# Designing a minibinder against a NO VEIN C-terminal domain

A tyrosine sits among the hydrophobic side chains of a β-sheet, with arginines toward the edges of the patch. This site belongs to the target, a Protein NO VEIN C-terminal domain-containing protein from Pseudomonadota. The binder has 66 residues, forming two helices joined by a loop.

Target sequence: MFDHECAFLIANDRADLARKIEWTSQEHGDGAGYDIRSYAPDGRERLIEVKATRGGPTTDFFLTRTEREVSLERPDAWRLYRLHDLPKTPGLFQLKPPLEVAVNLSAETWRARF

Starting binder: SEEEAEKLIEKFAKKFAARMAALLAEQEEDESDDELFERAQEIFRELVREMRPEFEAVRKALEAES

The predicted pose of the binder on its target:
Amino acid sequence: MFDHECAFLIANDRADLARKIEWTSQEHGDGAGYDIRSYAPDGRERLIEVKATRGGPTTDFFLTRTEREVSLERPDAWRLYRLHDLPKTPGLFQLKPPLEVAVNLSAETWRARF
Amino acid sequence: SEEEAEKLIEKFAKKFAARMAALLAEQEEDESDDELFERAQEIFRELVREMRPEFEAVRKALEAES
């Protein structure tokens, strides 16, 4: 339903509104590697991934392969917004690539191929 | 329940993302990353205030169950 309404806005020639609905692309399963896509009038791209937790600011979070790849490919555009301590003492901070400046990354998933 | 709490956190994150998208669609462009993030903090605080009653209701329900 929500994705249907977002597609409707795009089809009705509202590029400005389409930027504000780009966050739904993540819900399509394949993942774009971010929750929000925006293009400034000058063409500057902004890609924002939002990750929320009830835990404290240093609570682990997970990245999909696509999220990790986008952060490496577009470090100037990609940002992670961390929402933490929800709802008790809510806080927000951002991380910029390379993420290894702020966090330790460990691979957690294995693809087995023949 | 813990499931209700997790659903509210997800609801919060989705609402936050939607408001950020709306903000970005209307902005004029010379905004630095820091300026954008300050506006994101304003949206965050507004959303926290708006959803506080829902969060308090779930928190009280969880305390009553324990």
């Amino acid at each position: 339903m929500f994705d249907h309404e977002c597609a409707f806005l795009i089809a009705n020639d509202r590029a400005d509104l389409a930027r504000k609905i780009e966050w739904t692309s993540q819900e399509h399963g394949d993942g774009a590697g971010y929750d929000i896509r925006s293009y400034a009038p000058d063409g500057r791209e902004r890609l924002i991934e939002v990750k929320a937790t009830r835990g404290g600011p240093t609570t682990d979070f997970f990245l999909t392969r696509t999220e990790r790849e986008v952060s490496l490919e577009r470090p100037d555009a990609w940002r992670l917004y961390r929402l933490h301590d929800l709802p008790k003492t809510p806080g927000l901070f951002q991380l910029k690539p390379p993420l290894e400046v702020a966090v330790n990354l460990s691979a957690e998933t294995w693809r087995a191929r023949f | 329940s813990e499931e209700e709490a997790e659903k509210l956190i997800e609801k919060f994150a989705k609402k936050f993302a939607a408001r950020m998208a709306a903000l970005l669609a209307e902005q004029e462009e010379d905004e630095s990353d820091d300026e954008l993030f300050e506006r994101a903090q304003e949206i965050f605080r507004e959303l926290v205030r708006e959803m506080r009653p829902e969060f308090e209701a779930v928190r009280k329900a969880l305390e009553a169950e324990s």

All structures and outcomes here are computed, not measured. Each candidate mutates the template, the best binder so far, and is compared with it.

## Candidate 1

What is the effect of serine in place of Lys14, a first-helix residue resting against the target's Trp23?

Prediction: Neutral; binding is essentially unaltered, and the template stays. Serine finds no steady partner, but the pose shifts and the binder's Leu24 and Gln27 reach the target's Arg46. The Trp23 contact seems dispensable, or is compensated.

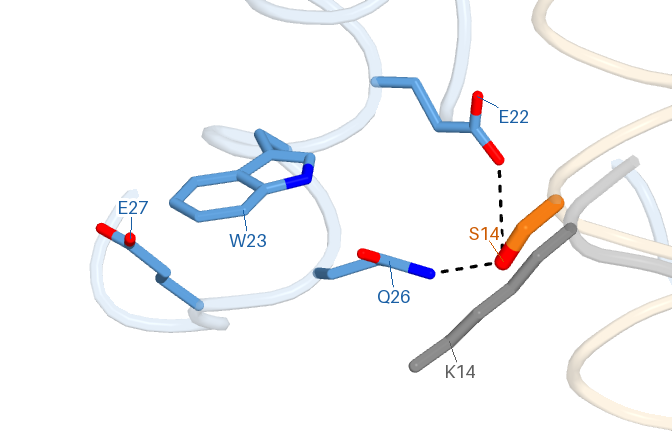
Serine in place of Lys14 near the target's Trp23, with the old side chain gray, the new one orange and target residues blue. Each close-up shows one of several predicted models, with close polar atoms joined by dashes; the description keeps to bonds found in a majority of the models.

## Candidate 2

Do leucine in place of Glu29 and tyrosine in place of Phe55 strengthen binding? Glu29, in the loop, lies against the target's Pro41, and Phe55, in the second helix, against its Pro87.

Prediction: No, binding weakens greatly. Leu29 meets the target's Asp42 and makes a backbone hydrogen bond to Arg44, while Tyr55 keeps Pro87. The binder's Glu31 loses its backbone bond to the target's Arg46, which may matter, though neither mutation can be blamed alone.

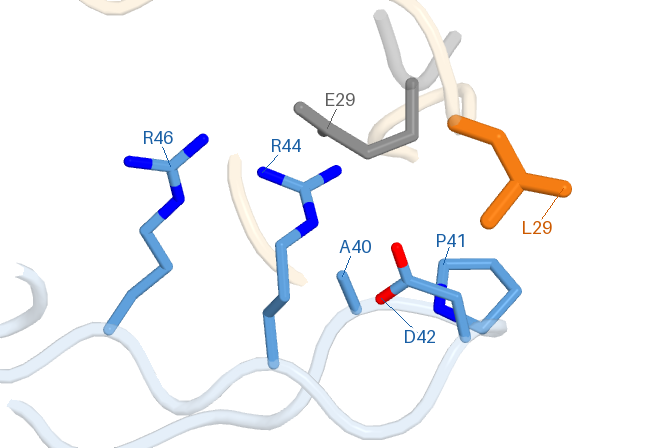
Leucine in place of Glu29, with the target's Pro41, Asp42, Arg44 and Arg46.

## Candidate 3

Lysine in place of Asp33: good idea or bad? This second-helix aspartate forms salt bridges with the target's Arg46 and Arg79.

Prediction: Bad idea; binding drops sharply. Both bridges vanish, Lys33 sits near the target's Arg79, and the binder's Glu31 and Leu36 let go of Arg46. Repulsion has probably replaced attraction.

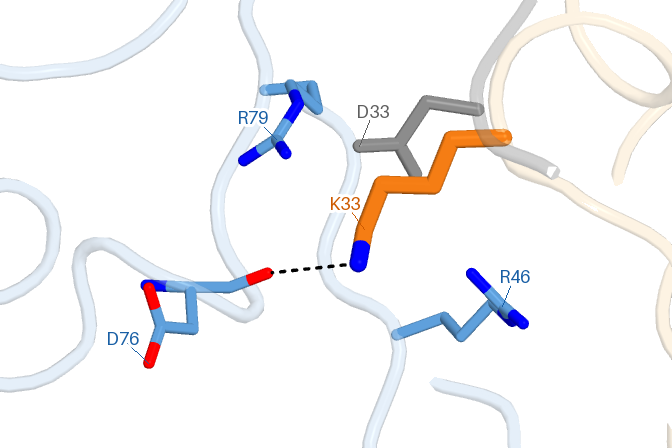
Lysine in place of Asp33 by the target's Arg46 and Arg79, with the old binder laid onto the new pose.

## Candidate 4

If only improvements are worth making, does isoleucine in place of Phe37 qualify? This second-helix ring contacts the target's Tyr81, Leu92, Phe93 and Gln94.

Prediction: It doesn't; binding falls a long way. Ile37 keeps only Gln94, and the pose shifts. Branching close to the backbone may leave isoleucine the wrong shape to reach Tyr81.

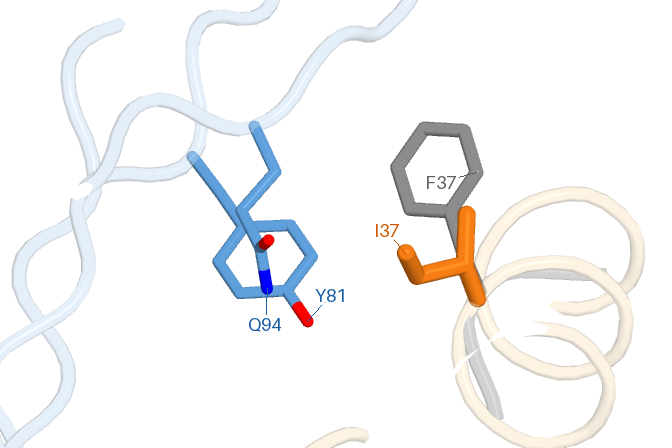
Isoleucine in place of Phe37 by the target's Tyr81 and Gln94, with the old binder laid onto the new pose.

## Candidate 5

What is the verdict on tyrosine in place of Ile9 with leucine in place of Ala18? In the first helix, Ile9 nestles against the target's Ala52, Arg54 and Leu86, while Ala18 grazes its Trp23.

Prediction: Strongly detrimental. Tyr9 adds contacts, including hydrogen bonds to the target backbone at Ala32 and Ala52, and Leu18 reaches the target's Ile21. However, the binder's Ala5 and Met20 lose contacts, so the combined bulk may unseat the helix.

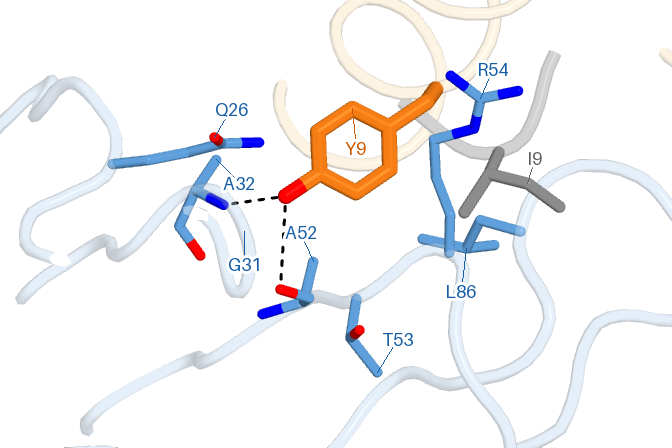
Tyrosine in place of Ile9, with the target's Ala32, Ala52, Arg54 and Leu86.

## Candidate 6

How is binding affected by leucine in place of Phe16 and alanine in place of Leu36? Phe16, in the first helix, fits among the target's Val50, Tyr81, Leu83 and Leu92; Leu36, in the second, leans on its Arg46.

Prediction: Very unfavourably, and no reliable bound arrangement emerges. Shrinking both side chains may leave the interface underfilled, but their effects cannot be separated.

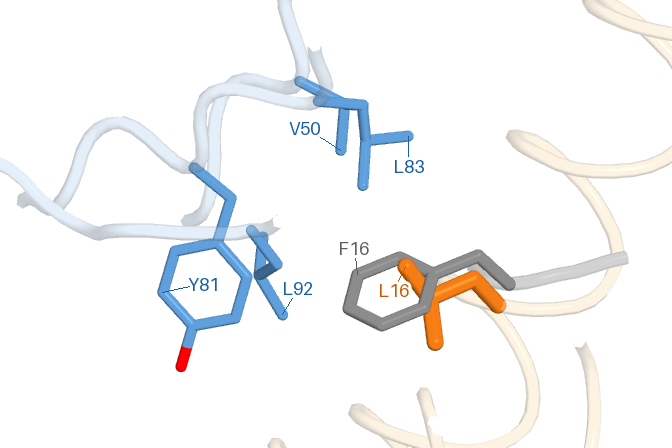
Leucine in place of Phe16, with the target's Val50, Tyr81, Leu83 and Leu92.

## Candidate 7

Does lysine in place of Ala21 bring stronger binding? This first-helix alanine only brushes the target's Ile21 and Ile36.

Prediction: No; binding about matches the template's, and the mutation is not kept. Lys21 lies against the target's Ile36, but a flexible chain at the rim probably adds little.

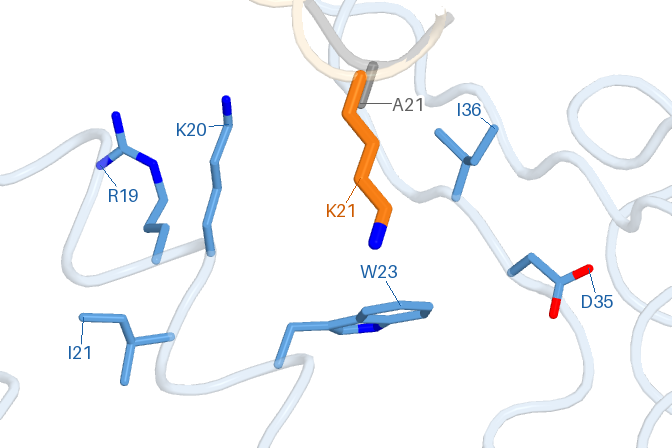
Lysine in place of Ala21, with the target's Ile21 and Ile36.

## Candidate 8

Is glutamine in place of Glu2 a good idea? At the start of the first helix, Glu2 forms a salt bridge with the target's Arg54.

Prediction: Bad idea; binding drops. Gln2 still hydrogen-bonds to Arg54. As the two side chains are similar in size, the lost charge is the likely cause.

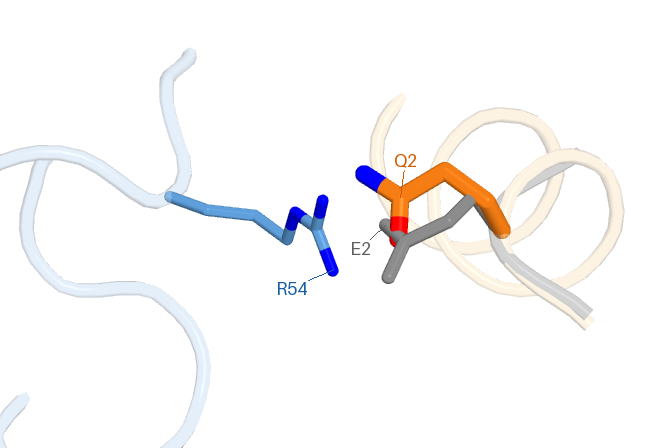
Glutamine in place of Glu2 by the target's Arg54, with the old binder laid onto the new pose.

## Candidate 9

Do glutamate in place of Gln27 and aspartate in place of Ser32 earn a place? Both loop residues skim the target's Arg46, and Gln27 also its Pro41.

Prediction: They don't; binding goes down. Glu27 has no lasting partner, and Asp32 remains at the fringe of Arg46. Neither forms a salt bridge, and they may crowd an already acidic loop with charge.

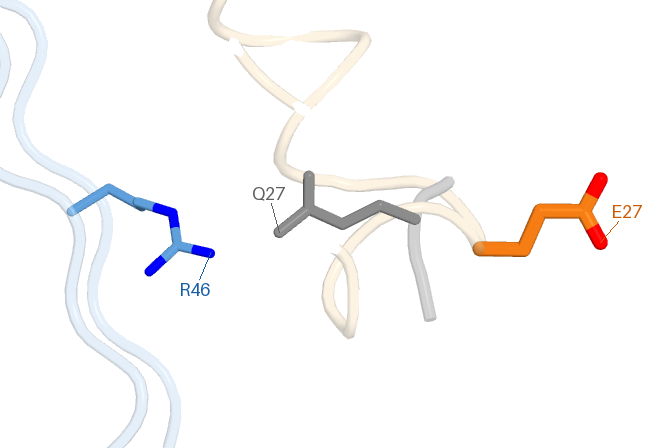
Glutamate in place of Gln27, with the target's Arg46.

## Candidate 10

What is the verdict on aspartate in place of Glu31, the loop residue with a backbone hydrogen bond to the target's Arg46?

Prediction: Highly detrimental. That bond disappears and Asp31 hardly reaches the target's Arg44, although the binder's Asp33 gains a salt bridge to the target's Lys96. The charge is unchanged, so the shorter side chain may favor a different loop shape.

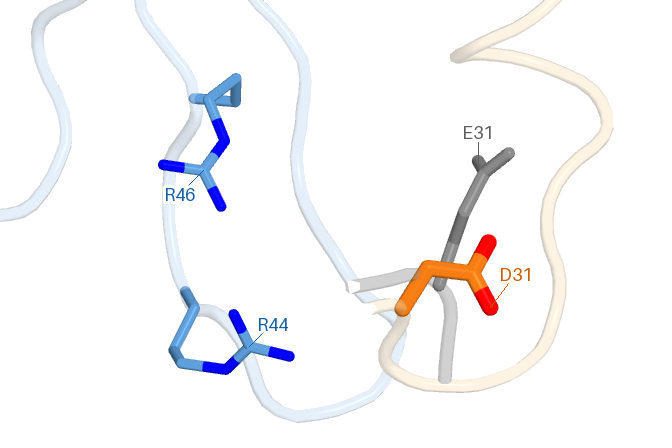
Aspartate in place of Glu31, with the target's Arg44 and Arg46.

## Candidate 11

What is the effect of methionine in place of Phe55, which rests on the target's Pro87?

Prediction: Favourable; binding improves, and this becomes the template. Met55 touches both Pro87 and Pro90 of the target, and the binder's Leu8 also reaches Pro87. A flexible hydrophobic chain seems to fit this loop better than a ring, even though the binder's Glu6 loses its salt bridge to the target's Arg54.

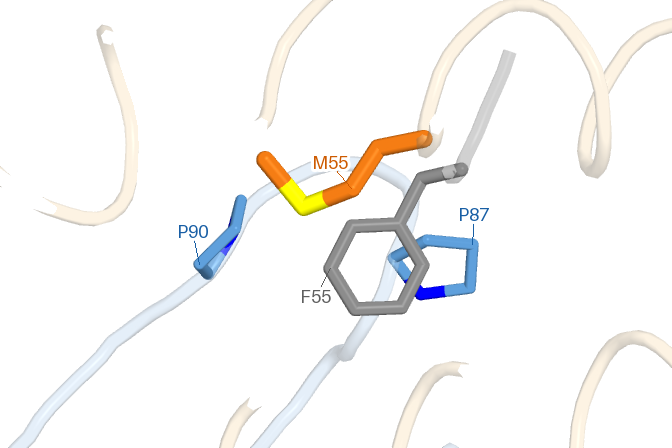
Methionine in place of Phe55, with the target's Pro87 and Pro90.

## Candidate 12

Does phenylalanine in place of Leu36, which leans on the target's Arg46, bring stronger binding?

Prediction: No; binding stays about level, and leucine remains. Phe36 keeps the target's Arg46 and adds its Ile48. There appears to be room for a ring, but little reward.

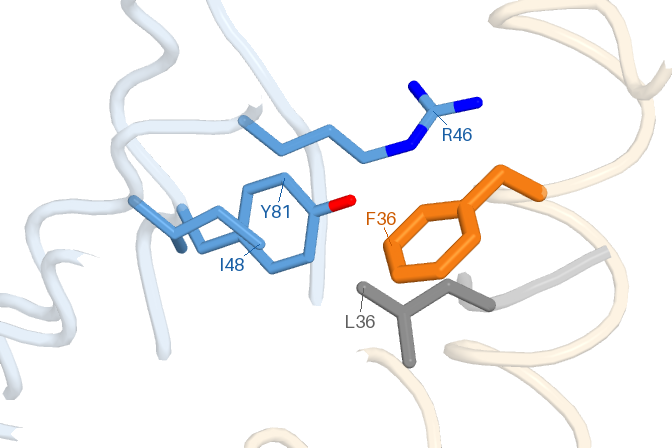
Phenylalanine in place of Leu36, with the target's Arg46, Ile48 and Tyr81.

## Candidate 13

Tryptophan in place of Ile9 with leucine in place of Ala13: good idea or bad? Ile9 contacts the target's Ala52, Arg54 and Leu86; Ala13, one turn along, lightly touches its Val50, Ala52 and Leu83.

Prediction: Bad idea; binding drops steeply, with no trustworthy pose. As in candidate 5, two enlarged side chains may hold the first helix off the sheet, though neither is tested alone.

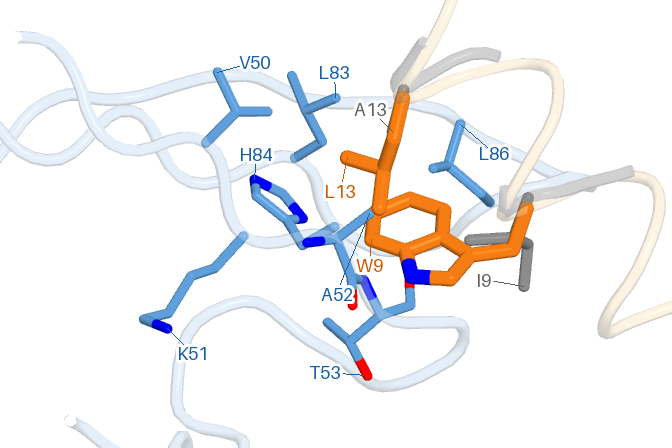
Tryptophan in place of Ile9 and leucine in place of Ala13, laid onto the earlier pose by the target's Val50, Ala52, Leu83 and Leu86.

## Candidate 14

Does glutamine in place of Leu62 qualify as an improvement? Late in the second helix, Leu62 makes only glancing contact with the target's Arg54.

Prediction: It doesn't; binding goes down. Gln62 is just as marginal, so the contacts do not explain the loss.

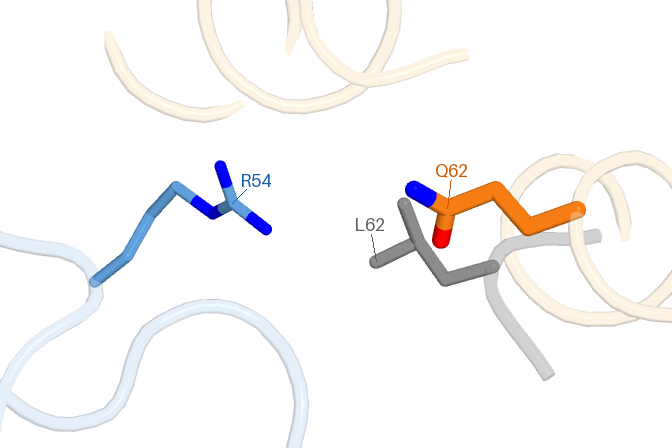
Glutamine in place of Leu62, with the target's Arg54.

## Candidate 15

What is the verdict on glutamate in place of Asp34 with tyrosine in place of Met55? In the second helix, Asp34 grazes the target's Gln94 and Lys96, while Met55 spans its Pro87 and Pro90.

Prediction: Strongly detrimental. Glu34 gains a salt bridge to Lys96, but Tyr55 keeps only Pro87, which the binder's Leu8 no longer touches. Tyr55 also appears in candidate 2, making it a suspect, though it is never isolated.

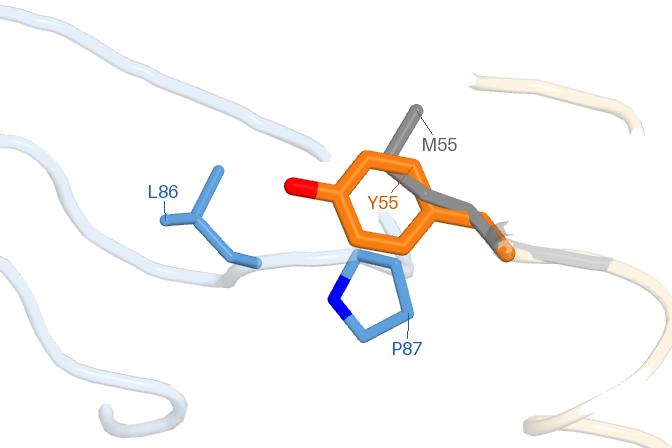
Tyrosine in place of Met55 by the target's Leu86 and Pro87, with the old binder laid onto the new pose.

## Candidate 16

How is binding affected by tyrosine in place of Phe16 and tryptophan in place of Ala40? Phe16 contacts the target's Val50, Tyr81, Leu83 and Leu92, and Ala40 meets Tyr81 from the second helix.

Prediction: Binding suffers greatly, and no dependable pose is found. A buried hydroxyl, a large ring where a methyl group fitted, or both could disrupt the hydrophobic centre.

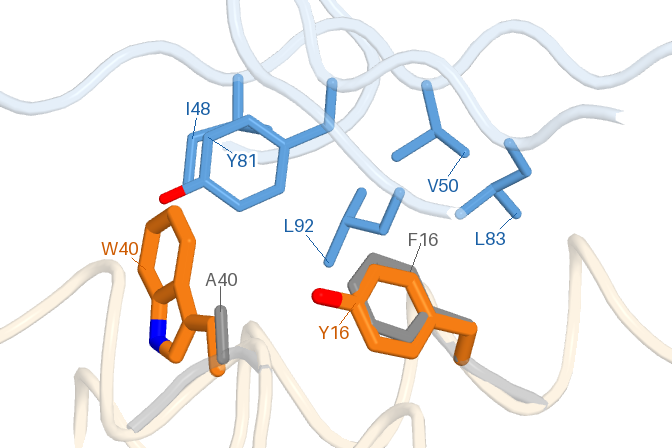
Tyrosine in place of Phe16 and tryptophan in place of Ala40, laid onto the earlier pose by the target's Val50, Tyr81, Leu83 and Leu92.

## Candidate 17

Does leucine in place of Phe37 strengthen binding? The ring touches the target's Tyr81, Leu92, Phe93 and Gln94.

Prediction: No; binding roughly matches the template's, and phenylalanine stays. Leu37 gives up Leu92 and Phe93 but, unlike isoleucine, retains Tyr81 as well as Gln94. Reaching that tyrosine seems to matter more than being aromatic.

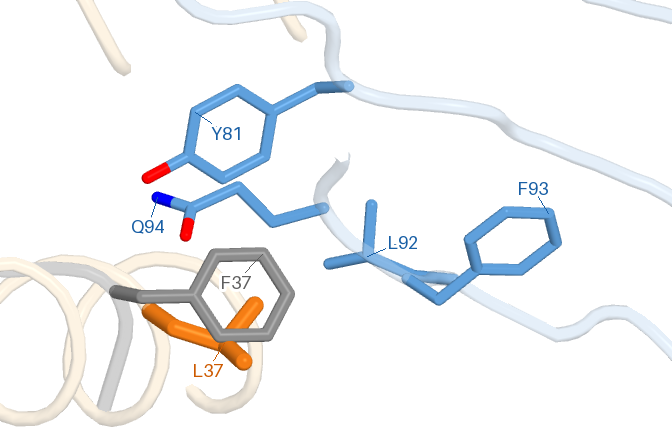
Leucine in place of Phe37, with the target's Tyr81, Leu92, Phe93 and Gln94.

## Candidate 18

Is glutamine in place of Glu31 a good idea or a bad one? In this template, Glu31 makes backbone hydrogen bonds to the target's Arg44 and Arg46.

Prediction: Neither, really; binding holds steady, and the template stands. Gln31 preserves the bond to Arg46. Set beside the aspartate result, this suggests that length counts for more than charge here.

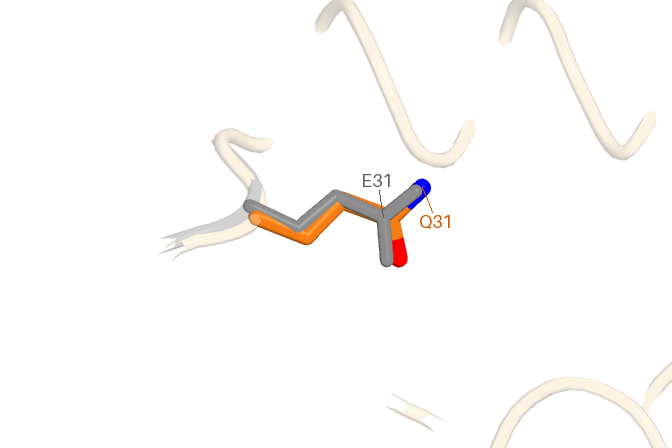
Glutamine in place of Glu31, with the old binder laid onto the new pose.

## Candidate 19

Do arginine in place of Glu28 and leucine in place of Arg59 make the cut? Glu28, in the loop, skims the target's Pro41; Arg59, in the second helix, lies against its Lys88.

Prediction: They do; binding goes up, and both are kept. Arg28 stays peripheral, while Leu59 contacts the target's Pro87 as well as Lys88. Added hydrophobic contact and one less positive charge beside that lysine could explain the gain, but credit belongs to the pair.

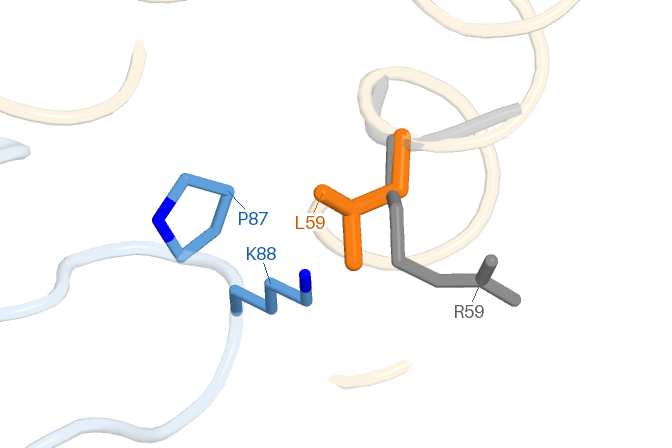
Leucine in place of Arg59 by the target's Pro87 and Lys88, with the old binder laid onto the new pose.

## The final design

Candidate 19 is the best overall, carrying Arg28, Met55 and Leu59. It is predicted to bind better than the starting design, with a confidently modelled interface.

Final binder: SEEEAEKLIEKFAKKFAARMAALLAEQREDESDDELFERAQEIFRELVREMRPEMEAVLKALEAES

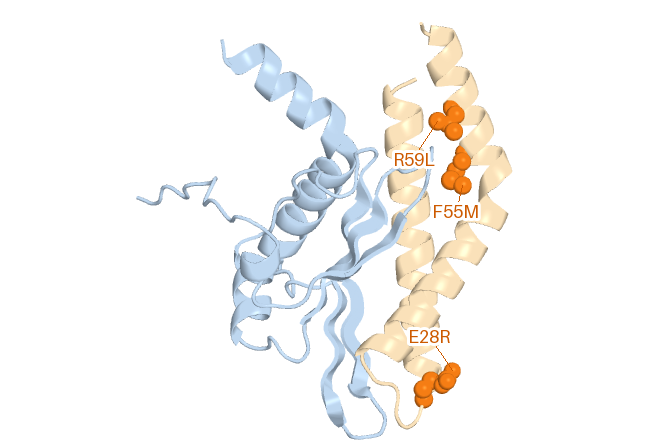
The final complex, with the target pale blue, the binder pale orange and the side chains that differ from the start as orange spheres.

## What does this target want from a binder?

The predictions favor a closely fitted hydrophobic centre around the target's Tyr81, Leu83 and Leu92, covered by the binder's Phe12, Phe16, Phe44 and small Ala40. Binder position 37 takes phenylalanine or leucine, and position 36 accepts either too. At the target's Pro87 loop, the favored residues are flexible methionine at binder position 55 and leucine at 59, the latter tested only with Arg28.

At the edges, the predictions favor acids facing the target's arginines: the binder's Asp33 against Arg46 and Arg79, and its Glu2 against Arg54. Glutamate or glutamine at binder position 31 preserves the backbone bond to Arg46.

They argue against lysine at binder position 33, isoleucine at 37, aspartate at 31, and glutamine at 2 or 62. On evidence from paired mutations only, they also discourage replacing Phe16, placing tyrosine at 55, or adding bulk at 9, 13, 18 or 40. Extra contacts alone do not ensure better predicted binding.